# Carbohydrate kinase PfkB domain-containing protein: a minibinder, edit by edit

The target is a carbohydrate kinase PfkB domain-containing protein from Pseudomonadota.

Target sequence: MSHDVSVVGLYILDVLGRPVDAIPPGGNVEFIDEIRLTVAGTAGGTVVDLAKLGLNCLAVGAVGDDEKADFVIATLQRFGVDTAQMQRLKGVPTSASILNIRHNGDRPALHARGASDHFEIVGQCAGCSAGAADHPSWRNWSSGQA

Starting binder: SDEKLRAIIEVMRRHAERDKGLKLAFIKLEGEKIAVVLADPDVYPLSEDEELNELVRRMQEAIEKGDLEEVRRVSAKILEVMDR

In silico complex, binder last:
Amino acid sequence: MSHDVSVVGLYILDVLGRPVDAIPPGGNVEFIDEIRLTVAGTAGGTVVDLAKLGLNCLAVGAVGDDEKADFVIATLQRFGVDTAQMQRLKGVPTSASILNIRHNGDRPALHARGASDHFEIVGQCAGCSAGAADHPSWRNWSSGQA
Amino acid sequence: SDEKLRAIIEVMRRHAERDKGLKLAFIKLEGEKIAVVLADPDVYPLSEDEELNELVRRMQEAIEKGDLEEVRRVSAKILEVMDR
């Protein structure tokens, strides 16, 4: 498949709640206007926006092997993004955030680390290599200094 | 093409403005293929290689300015350094 752009980076699930100015104490329940799921991460929003501009995009990153990954991949596919290079890592969850959007627009986040910490590129498009067991440094995405 | 690269840079600029932070970003240009690498310093820490770190800063500045010629030039230098 021919692509205009490959977008390499972190793909996560965001769970957004609005409005949330404070977490209710104890077992109390507060009602808010909206909860929404989006694909995020350093690359997630960018690849979707590029696809909306009509570019043929390839997403390159890592997710877990869970329902969050199913959402991320299905959402990217709905925007026409090629997901063939998204890795599904066994034994780890998809990285995700809870965003508590204030009335004033602030978006404090709670982040659960996961597959994005273990991102590995296999069959490197630029001769880069990344070890599956190690967190790649900036240099380890290059020509095999790891 | 310049038109595609300009569109890509503009999207990256909008995300950088909204996120209000530094990200490890560079663009690899290999013929007609464009790859955008968007990393998080907490996952991909900066190296101790001062030459590579400076090139990454130049790339991020070029993207913020929308300077296509500088993006192309810095991309070529990043690839050269990575080949050593």
């Amino acid at each position: 498949m021919s692509h205009d752009v490959s977008v390499v980076g972190l793909y996560i699930l965001d769970v957004l709640g609005r409005p949330v100015d404070a977490i209710p104490p104890g077992g109390n329940v507060e009602f808010i206007d909206e909860i929404r799921l989006t694909v995020a991460g350093t690359a997630g929003g960018t690849v979707v926006d590029l696809a909306k501009l009509g570019l043929n995009c390839l997403a390159v990153g890592a997710v877990g092997d869970d329902e969050k990954a199913d959402f991320v991949i299905a959402t990217l596919q709905r925007f026409g993004v090629d997901t063939a290079q998204m890795q599904r890592l066994k034994g780890v969850p998809t990285s995700a955030s809870i965003l508590n959007i204030r009335h004033n627009g602030d978006r404090p986040a709670l982040h659960a680390r996961g597959a994005s910490d273990h991102f590995e590129i296999v069959g490197q498009c630029a001769g880069c290599s990344a070890g599956a067991a190690d967190h790649p440094s900036w240099r380890n995405w290059s020509s095999g200094q790891a | 093409s310049d038109e595609k690269l300009r569109a890509i840079i503009e999207v990256m600029r909008r995300h950088a403005e909204r996120d209000k932070g530094l990200k490890l970003a560079f663009i690899k240009l290999e013929g007609e293929k464009i790859a955008v690498v968007l990393a998080d310093p907490d996952v991909y820490p900066l190296s101790e290689d001062e030459e590579l770190n400076e090139l990454v800063r130049r790339m991020q500045e070029a993207i913020e300015k929308g300077d296509l010629e500088e993006v192309r030039r810095v991309s070529a230098k990043i690839l050269e350094v990575m080949d050593r």

Every structure here is a computed model, and every verdict on binding reflects how a structure prediction rated that variant's interface; nothing was measured.

## 1. V11A + I34V

The first variant joined V11A, on the binder's helix 1, with I34V, on strand 2. The calculation strongly disfavored the pair, so the starting binder remained the current lead. V11 had rested against the target's T46 and L50; A11 left only light contact there. I34 had touched V5 and shared a backbone hydrogen bond with S6, and V34 kept neither in a changed pose. Both edits shortened a nonpolar side chain, which probably cost hydrophobic contact.

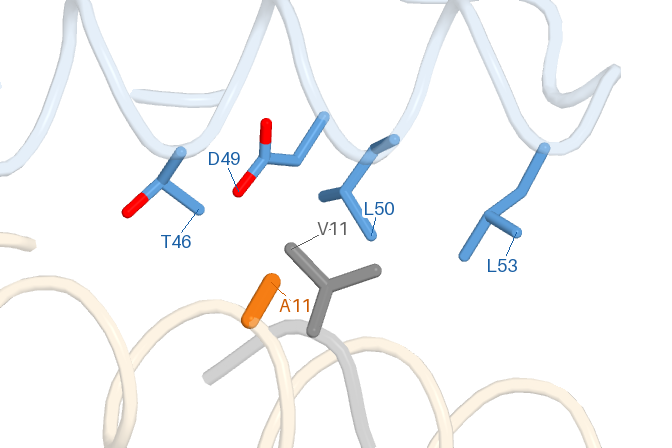
V11A beside the target's T46, D49, L50 and L53, with the old side chain in gray, the new one in orange and target residues in blue. Here and below, any dashes link polar atoms that lie close in one sampled model; a bond that most other predictions lack is treated as absent in the text.

## 2. H15L + A35I

Here H15L, on helix 1, came with A35I, on strand 2. The variant was predicted to be highly deleterious, and neither edit was kept. H15 had touched the target's G45 and T46 and hydrogen-bonded to D49; L15 kept only T46. I35 gained contact with S6, where A35 had been just within reach, and the binder shifted. A likely factor is that leucine cannot replace histidine's polar link to an acidic residue.

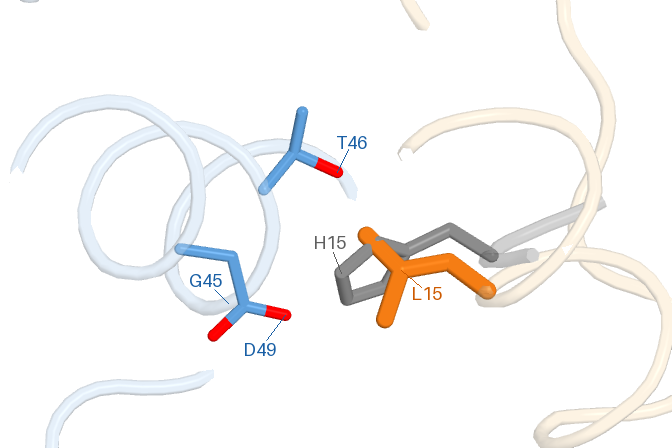
H15L with the target's G45, T46 and D49.

## 3. V36I + L38V

Two neighbors on strand 2 changed together: V36I and L38V. Predicted affinity was lower than the current lead's, which stood. I36 kept its backbone hydrogen bonds to the target's S6 and V8 and added contact with V5 and V7. V38 also kept the backbone bonds, to V8 and T42, but lost the touch of A43 and T46 that L38 had provided. The smaller valine probably filled that site less well, though the pair cannot show which edit mattered more.

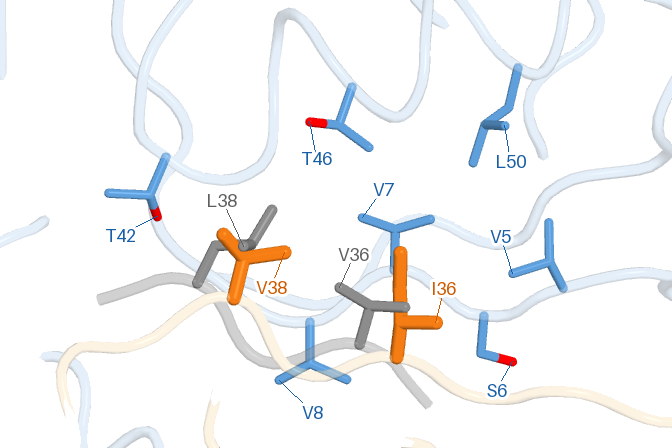
L38V and V36I with the target's V5, S6, V7, V8, T42, T46 and L50.

## 4. L38V + Y44F

L38V returned, this time with Y44F in the loop after strand 2. By the score, this variant was inferior, and the lead did not change. V38 again lost A43 and T46 while keeping its backbone bonds. Y44 had rested against the target's L10, F119 and W141; F44 held no steady contact, even though it is still aromatic. The binder's K28 and M82 picked up W138 as the pose moved, evidently without making up the difference.

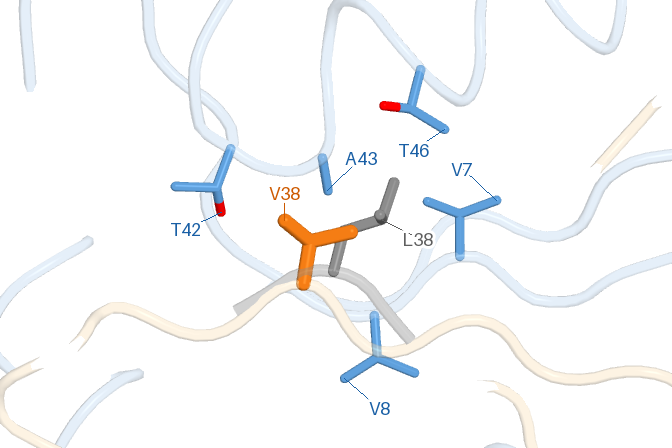
L38V with the target's V7, V8, T42, A43 and T46.

## 5. L38R + L52V

This variant placed arginine at strand position 38, as L38R, and added L52V on helix 2. Its predicted effect was negative, and the current lead was retained. R38 preserved the backbone bonds to the target's V8 and T42 and even gained hydrogen bonds to T42 and T46, but it gave up A43. Position 52 had no steady contact before or after. The added bonds do not account for the result; one possibility is that a charged chain pays a cost for sitting where leucine had made nonpolar contact.

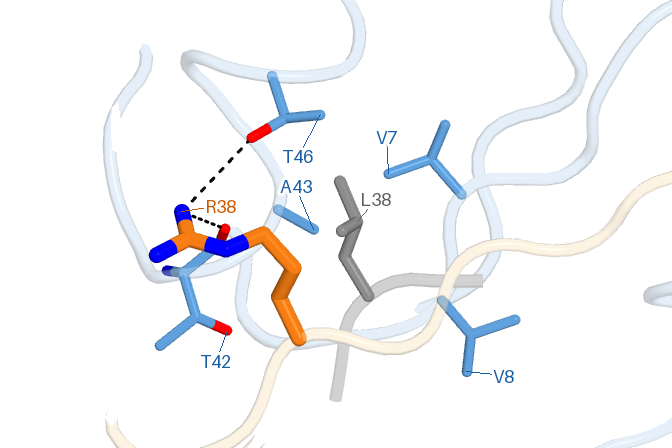
L38R with the target's V7, V8, T42, A43 and T46.

## 6. I34Q + L38Q

Both edits, I34Q and L38Q, put glutamine on strand 2. They were predicted to be neutral overall, which was not enough to replace the current lead. In the original pose I34 had met the target's V5 and S6, and L38 had met V8, T42, A43 and T46. Neither glutamine kept a steady contact, because the binder settled in a different pose. The listed contacts do not explain how the score held up, so this is weak evidence that glutamine suits the original site.

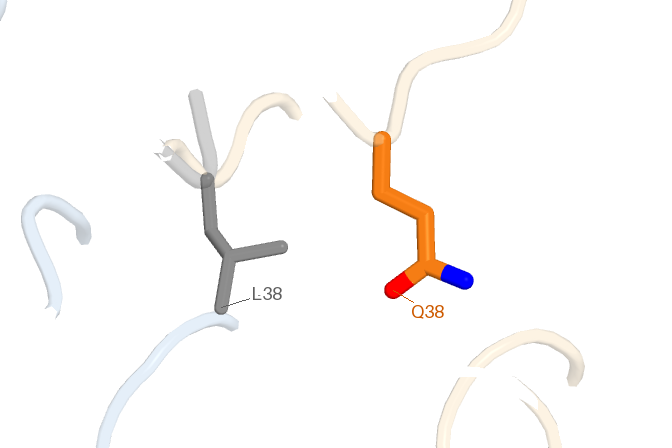
L38Q, with the old binder laid onto the new pose; no target residue is close enough to be drawn.

## 7. F26Y + A39G

F26Y, on strand 1, was combined with A39G, in the loop after strand 2. The calculation favored this variant, and it became the current lead, carrying both edits forward. F26 had rested against the target's W138; Y26 met W141 instead, while the binder's Y44 took up contact with W138. Position 39 grazed T42 in both versions. Tyrosine stays aromatic and adds a polar hydroxyl, which may suit this tryptophan-lined edge, but the gain belongs to the pair.

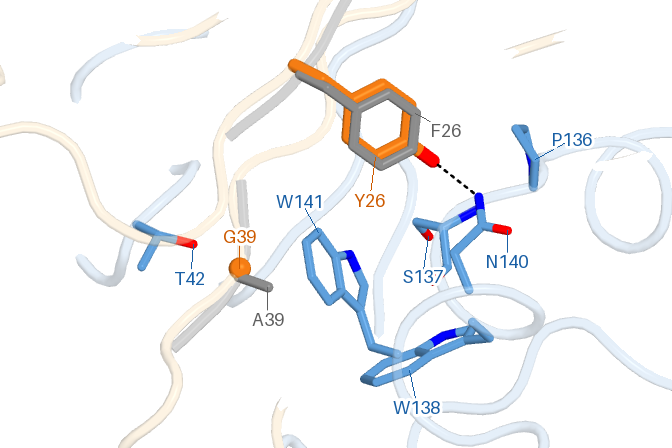
F26Y and A39G with the target's T42, P136, S137, W138, N140 and W141.

## 8. K23P + A35T

K23P, in the loop before strand 1, was joined by A35T on strand 2. Predicted affinity was higher again, so both edits entered the lead alongside Y26 and G39. K23 had made no steady contact, whereas P23 lay against the target's T42 and W141. T35 still made only light contact, now with S6 and V8. With the shift, side chains of the binder's R18 and Y26 hydrogen-bonded to the backbone of S143 and V122, and L24 reached Q124. Some contacts of I8 and Y44 were lost. Proline's compact nonpolar ring plausibly suits the face of a tryptophan.

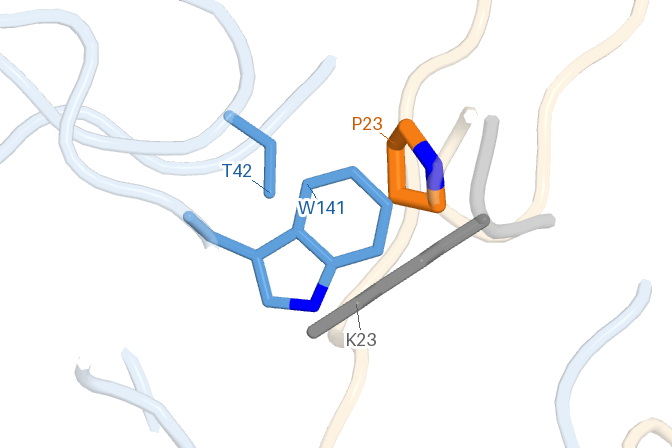
K23P, with the old binder laid onto the new pose, and the target's T42 and W141.

## 9. K4R + I34K

This variant exchanged one basic residue for another at K4R, on helix 1, and introduced a charge at I34K, on strand 2. It was far inferior by the score, and the lead held. R4 kept the salt bridge to the target's D4 and the contact with L55. K34, however, lost both V5 and the backbone bond to S6, and the pose changed. A charged lysine is probably a poor stand-in for isoleucine beside a valine, although the arginine cannot be cleared of blame.

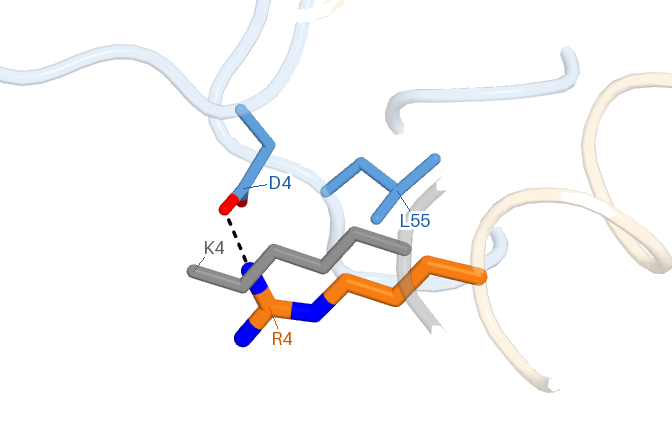
K4R with the target's D4 and L55.

## 10. L38A + G39E

L38A cut back the strand 2 side chain, and G39E put an acid in the adjoining loop. The pair was predicted to be deleterious and was set aside. A38 retained the backbone bonds to the target's V8 and T42 but not the contact with A43 and T46. E39 moved against W138. Elsewhere, R18 and Y26 lost their hydrogen bonds to the target's backbone, and L24 lost Q124. Alanine probably leaves too little nonpolar surface at position 38.

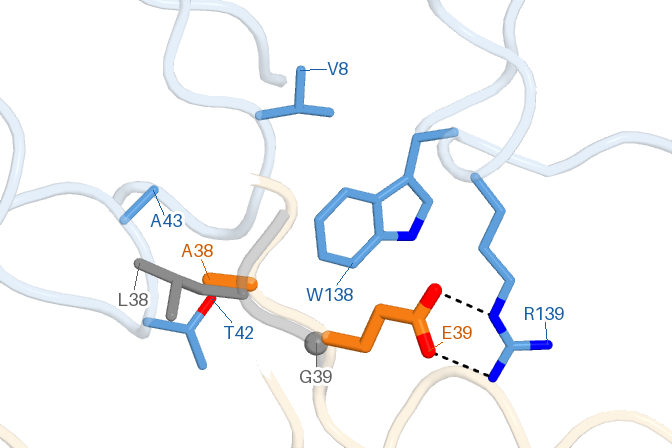
L38A and G39E, with the old binder laid onto the new pose, and the target's V8, T42, A43, W138 and R139.

## 11. E32D + D40F

E32D, in the loop before strand 2, kept its negative charge, while D40F, in the loop after that strand, swapped an acid for an aromatic ring. The predicted effect was essentially nil, so the lead was unchanged. D32 grazed the target's D4 just as E32 had. F40 lost the backbone hydrogen bond to Q124 but kept L10, gained C125 and A126, and removed a negative charge lying near D117. These gains and losses may simply have balanced.

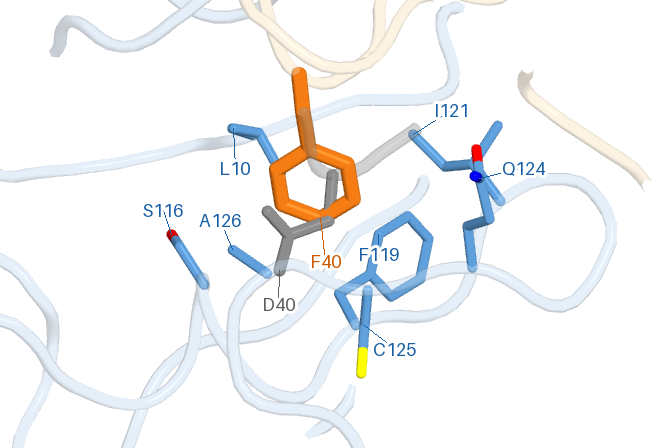
D40F with the target's L10, S116, F119, I121, Q124, C125 and A126.

## 12. P23V + P41D

Two loop prolines were replaced, by P23V and P41D. This variant was disfavored by the calculation, and both prolines stayed in the lead. P23 had touched the target's T42 and W141, but V23 only brushed W141. P41 had also rested against W141; D41 made slight contact with W138. Y26 lost its contacts with V122 as the pose shifted. Proline seems the better partner for this tryptophan, though the two losses cannot be separated.

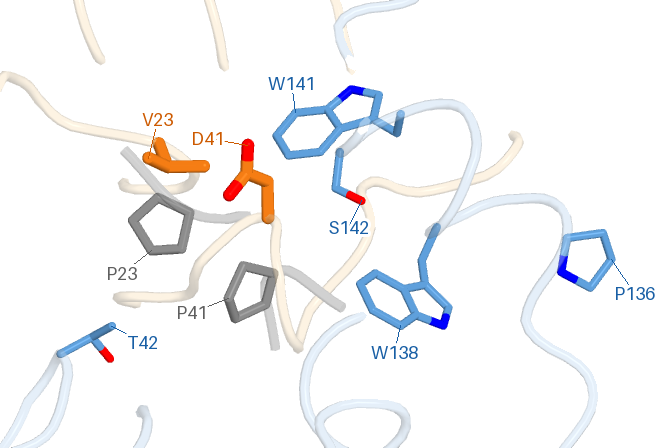
P41D and P23V with the target's T42, P136, W138, W141 and S142.

## 13. L24F + E48R

The edits were L24F, just before strand 1, and E48R, in the loop leading toward helix 2. Together they scored about level with the current lead and were not adopted. F24 held the target's Q124 and added I121 and G123. R48 had only a light touch on C125 and C128, where E48 had rested against C125. R18 also lost its bond to the backbone of S143. The larger ring's extra contact may have offset these losses.

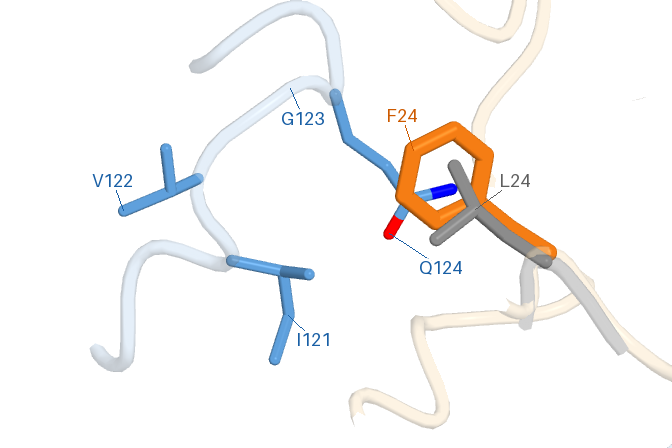
L24F with the target's I121, V122, G123 and Q124.

## 14. P23E + L38M

P23E set an acid in the loop before strand 1, and L38M put a longer, flexible nonpolar chain on strand 2. The result was heavily disfavored by the calculation, and the lead was kept. E23 lost the target's T42 and W141 and merely grazed N140. M38 preserved its backbone bonds and its contact with T42 and A43, but not T46. The hydrogen bonds from R18 and Y26 to the target's backbone also vanished. A charged glutamate probably fits poorly where proline met tryptophan.

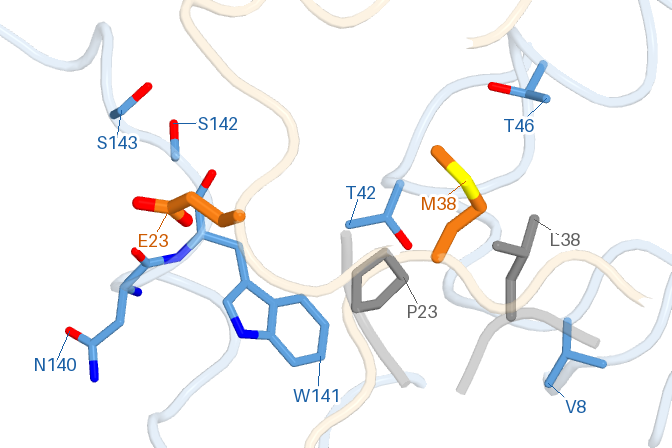
L38M and P23E with the target's V8, T42, T46, N140, W141, S142 and S143.

## 15. I8L + Y26L

I8L, on helix 1, rearranged a nonpolar side chain, while Y26L, on strand 1, removed an aromatic one. Predicted affinity was lower, and neither edit advanced. L8 kept the target's L50 but lost V5. Y26 had hydrogen-bonded to the backbone of V122; L26 rested against W138 in a different pose. Leucine has no hydroxyl with which to make that bond, a plausible part of the penalty.

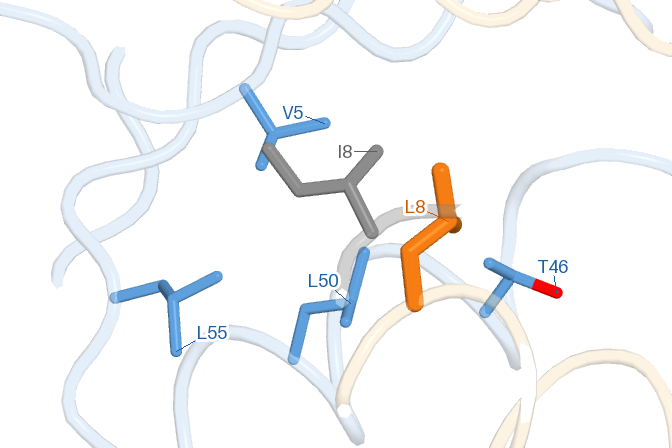
I8L with the target's V5, T46, L50 and L55.

## 16. K4E + Y26F

K4E reversed the charge on helix 1, and Y26F removed the tyrosine hydroxyl on strand 1. The variant was predicted to be severely deleterious, leaving the lead in place. K4 had formed a salt bridge with the target's D4; E4 set like charges close together, although it still touched D4 and L55. F26 lost the hydrogen bond to V122 and moved to W138. Charge repulsion is a likely contributor, but the loss at position 26 may also have counted.

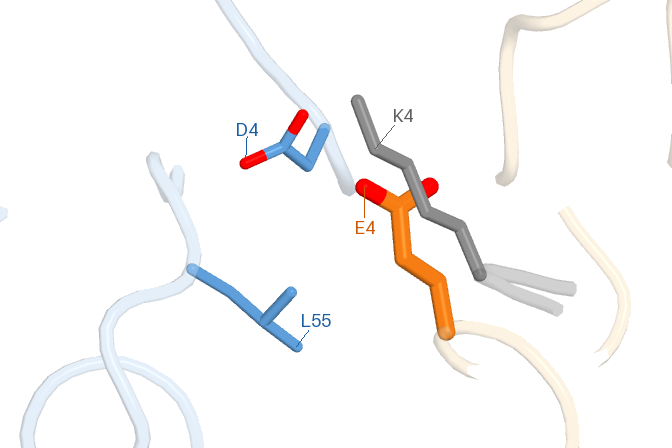
K4E with the target's D4 and L55.

## 17. L24K + Y44R

Two loop positions received basic residues: L24K and Y44R. The predicted effect was negative, and the lead was retained. L24 had rested against the target's Q124, but K24 only skimmed W141. Y44 had shared a backbone hydrogen bond with S129, and R44 made no steady contact. The bonds from R18 and Y26 to the target's backbone were lost too. Long charged chains probably suit these loop sites less well than the original leucine and tyrosine.

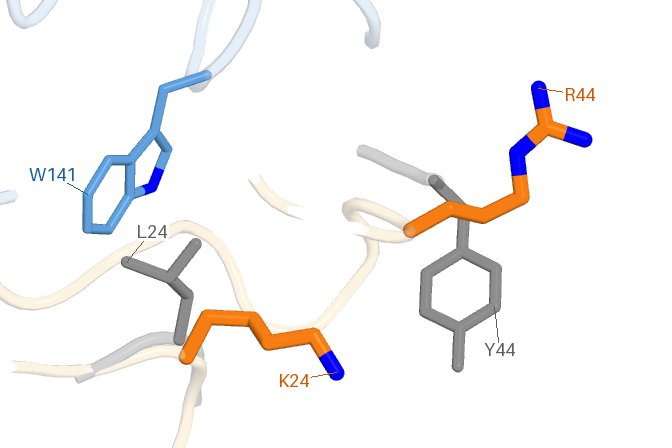
L24K and Y44R, with the old binder laid onto the new pose, and the target's W141.

## The best design

The best design overall was the one from variant 8, which carries F26Y, A39G, K23P and A35T. Its predicted affinity is far higher than the starting binder's, and its modelled interface is confident.

Final binder: SDEKLRAIIEVMRRHAERDKGLPLAYIKLEGEKITVVLGDPDVYPLSEDEELNELVRRMQEAIEKGDLEEVRRVSAKILEVMDR

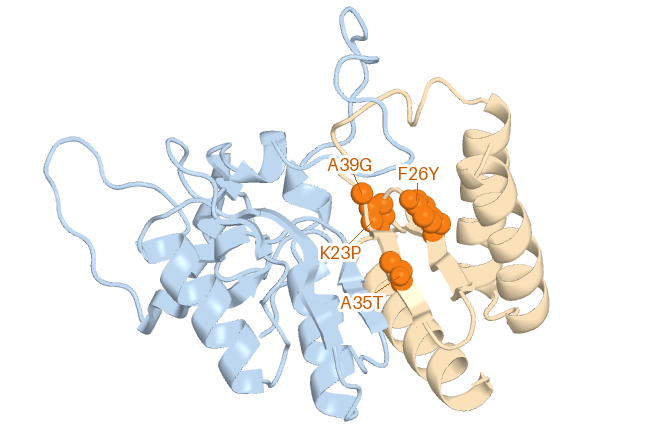
The whole final complex, with the target in pale blue, the binder in pale orange and the side chains that differ from the start as orange spheres.

## What this target wants from a binder

Edits were always made in pairs, so these lessons are what the predictions favor, not proof about single residues.

On helix 1, they favor a basic residue at position 4, facing the target's D4, and an acid there looks especially risky. Nonpolar side chains at 8 and 11 suit L50 and its neighbors, while histidine at 15 offers D49 a polar partner.

On strand 2, leucine at 38 is the safest choice. Valine, alanine, arginine and methionine all appeared in weaker variants; glutamine scored level, but only in another pose. Isoleucine at 34 is likewise favored over valine or lysine, with the same caution about glutamine.

Near the target's W138 and W141, the predictions favor proline at 23 and tyrosine at 26. Valine or glutamate at 23, and phenylalanine or leucine at 26, came with losses. Proline at 41 and tyrosine at 44 also look worth keeping.

Some loop sites seem more forgiving: phenylalanine was tolerated at 24 and 40, and arginine at 48. Above all, avoid trading well-placed nonpolar contacts for charge, and check that a new contact does not shift the binder and cost it others.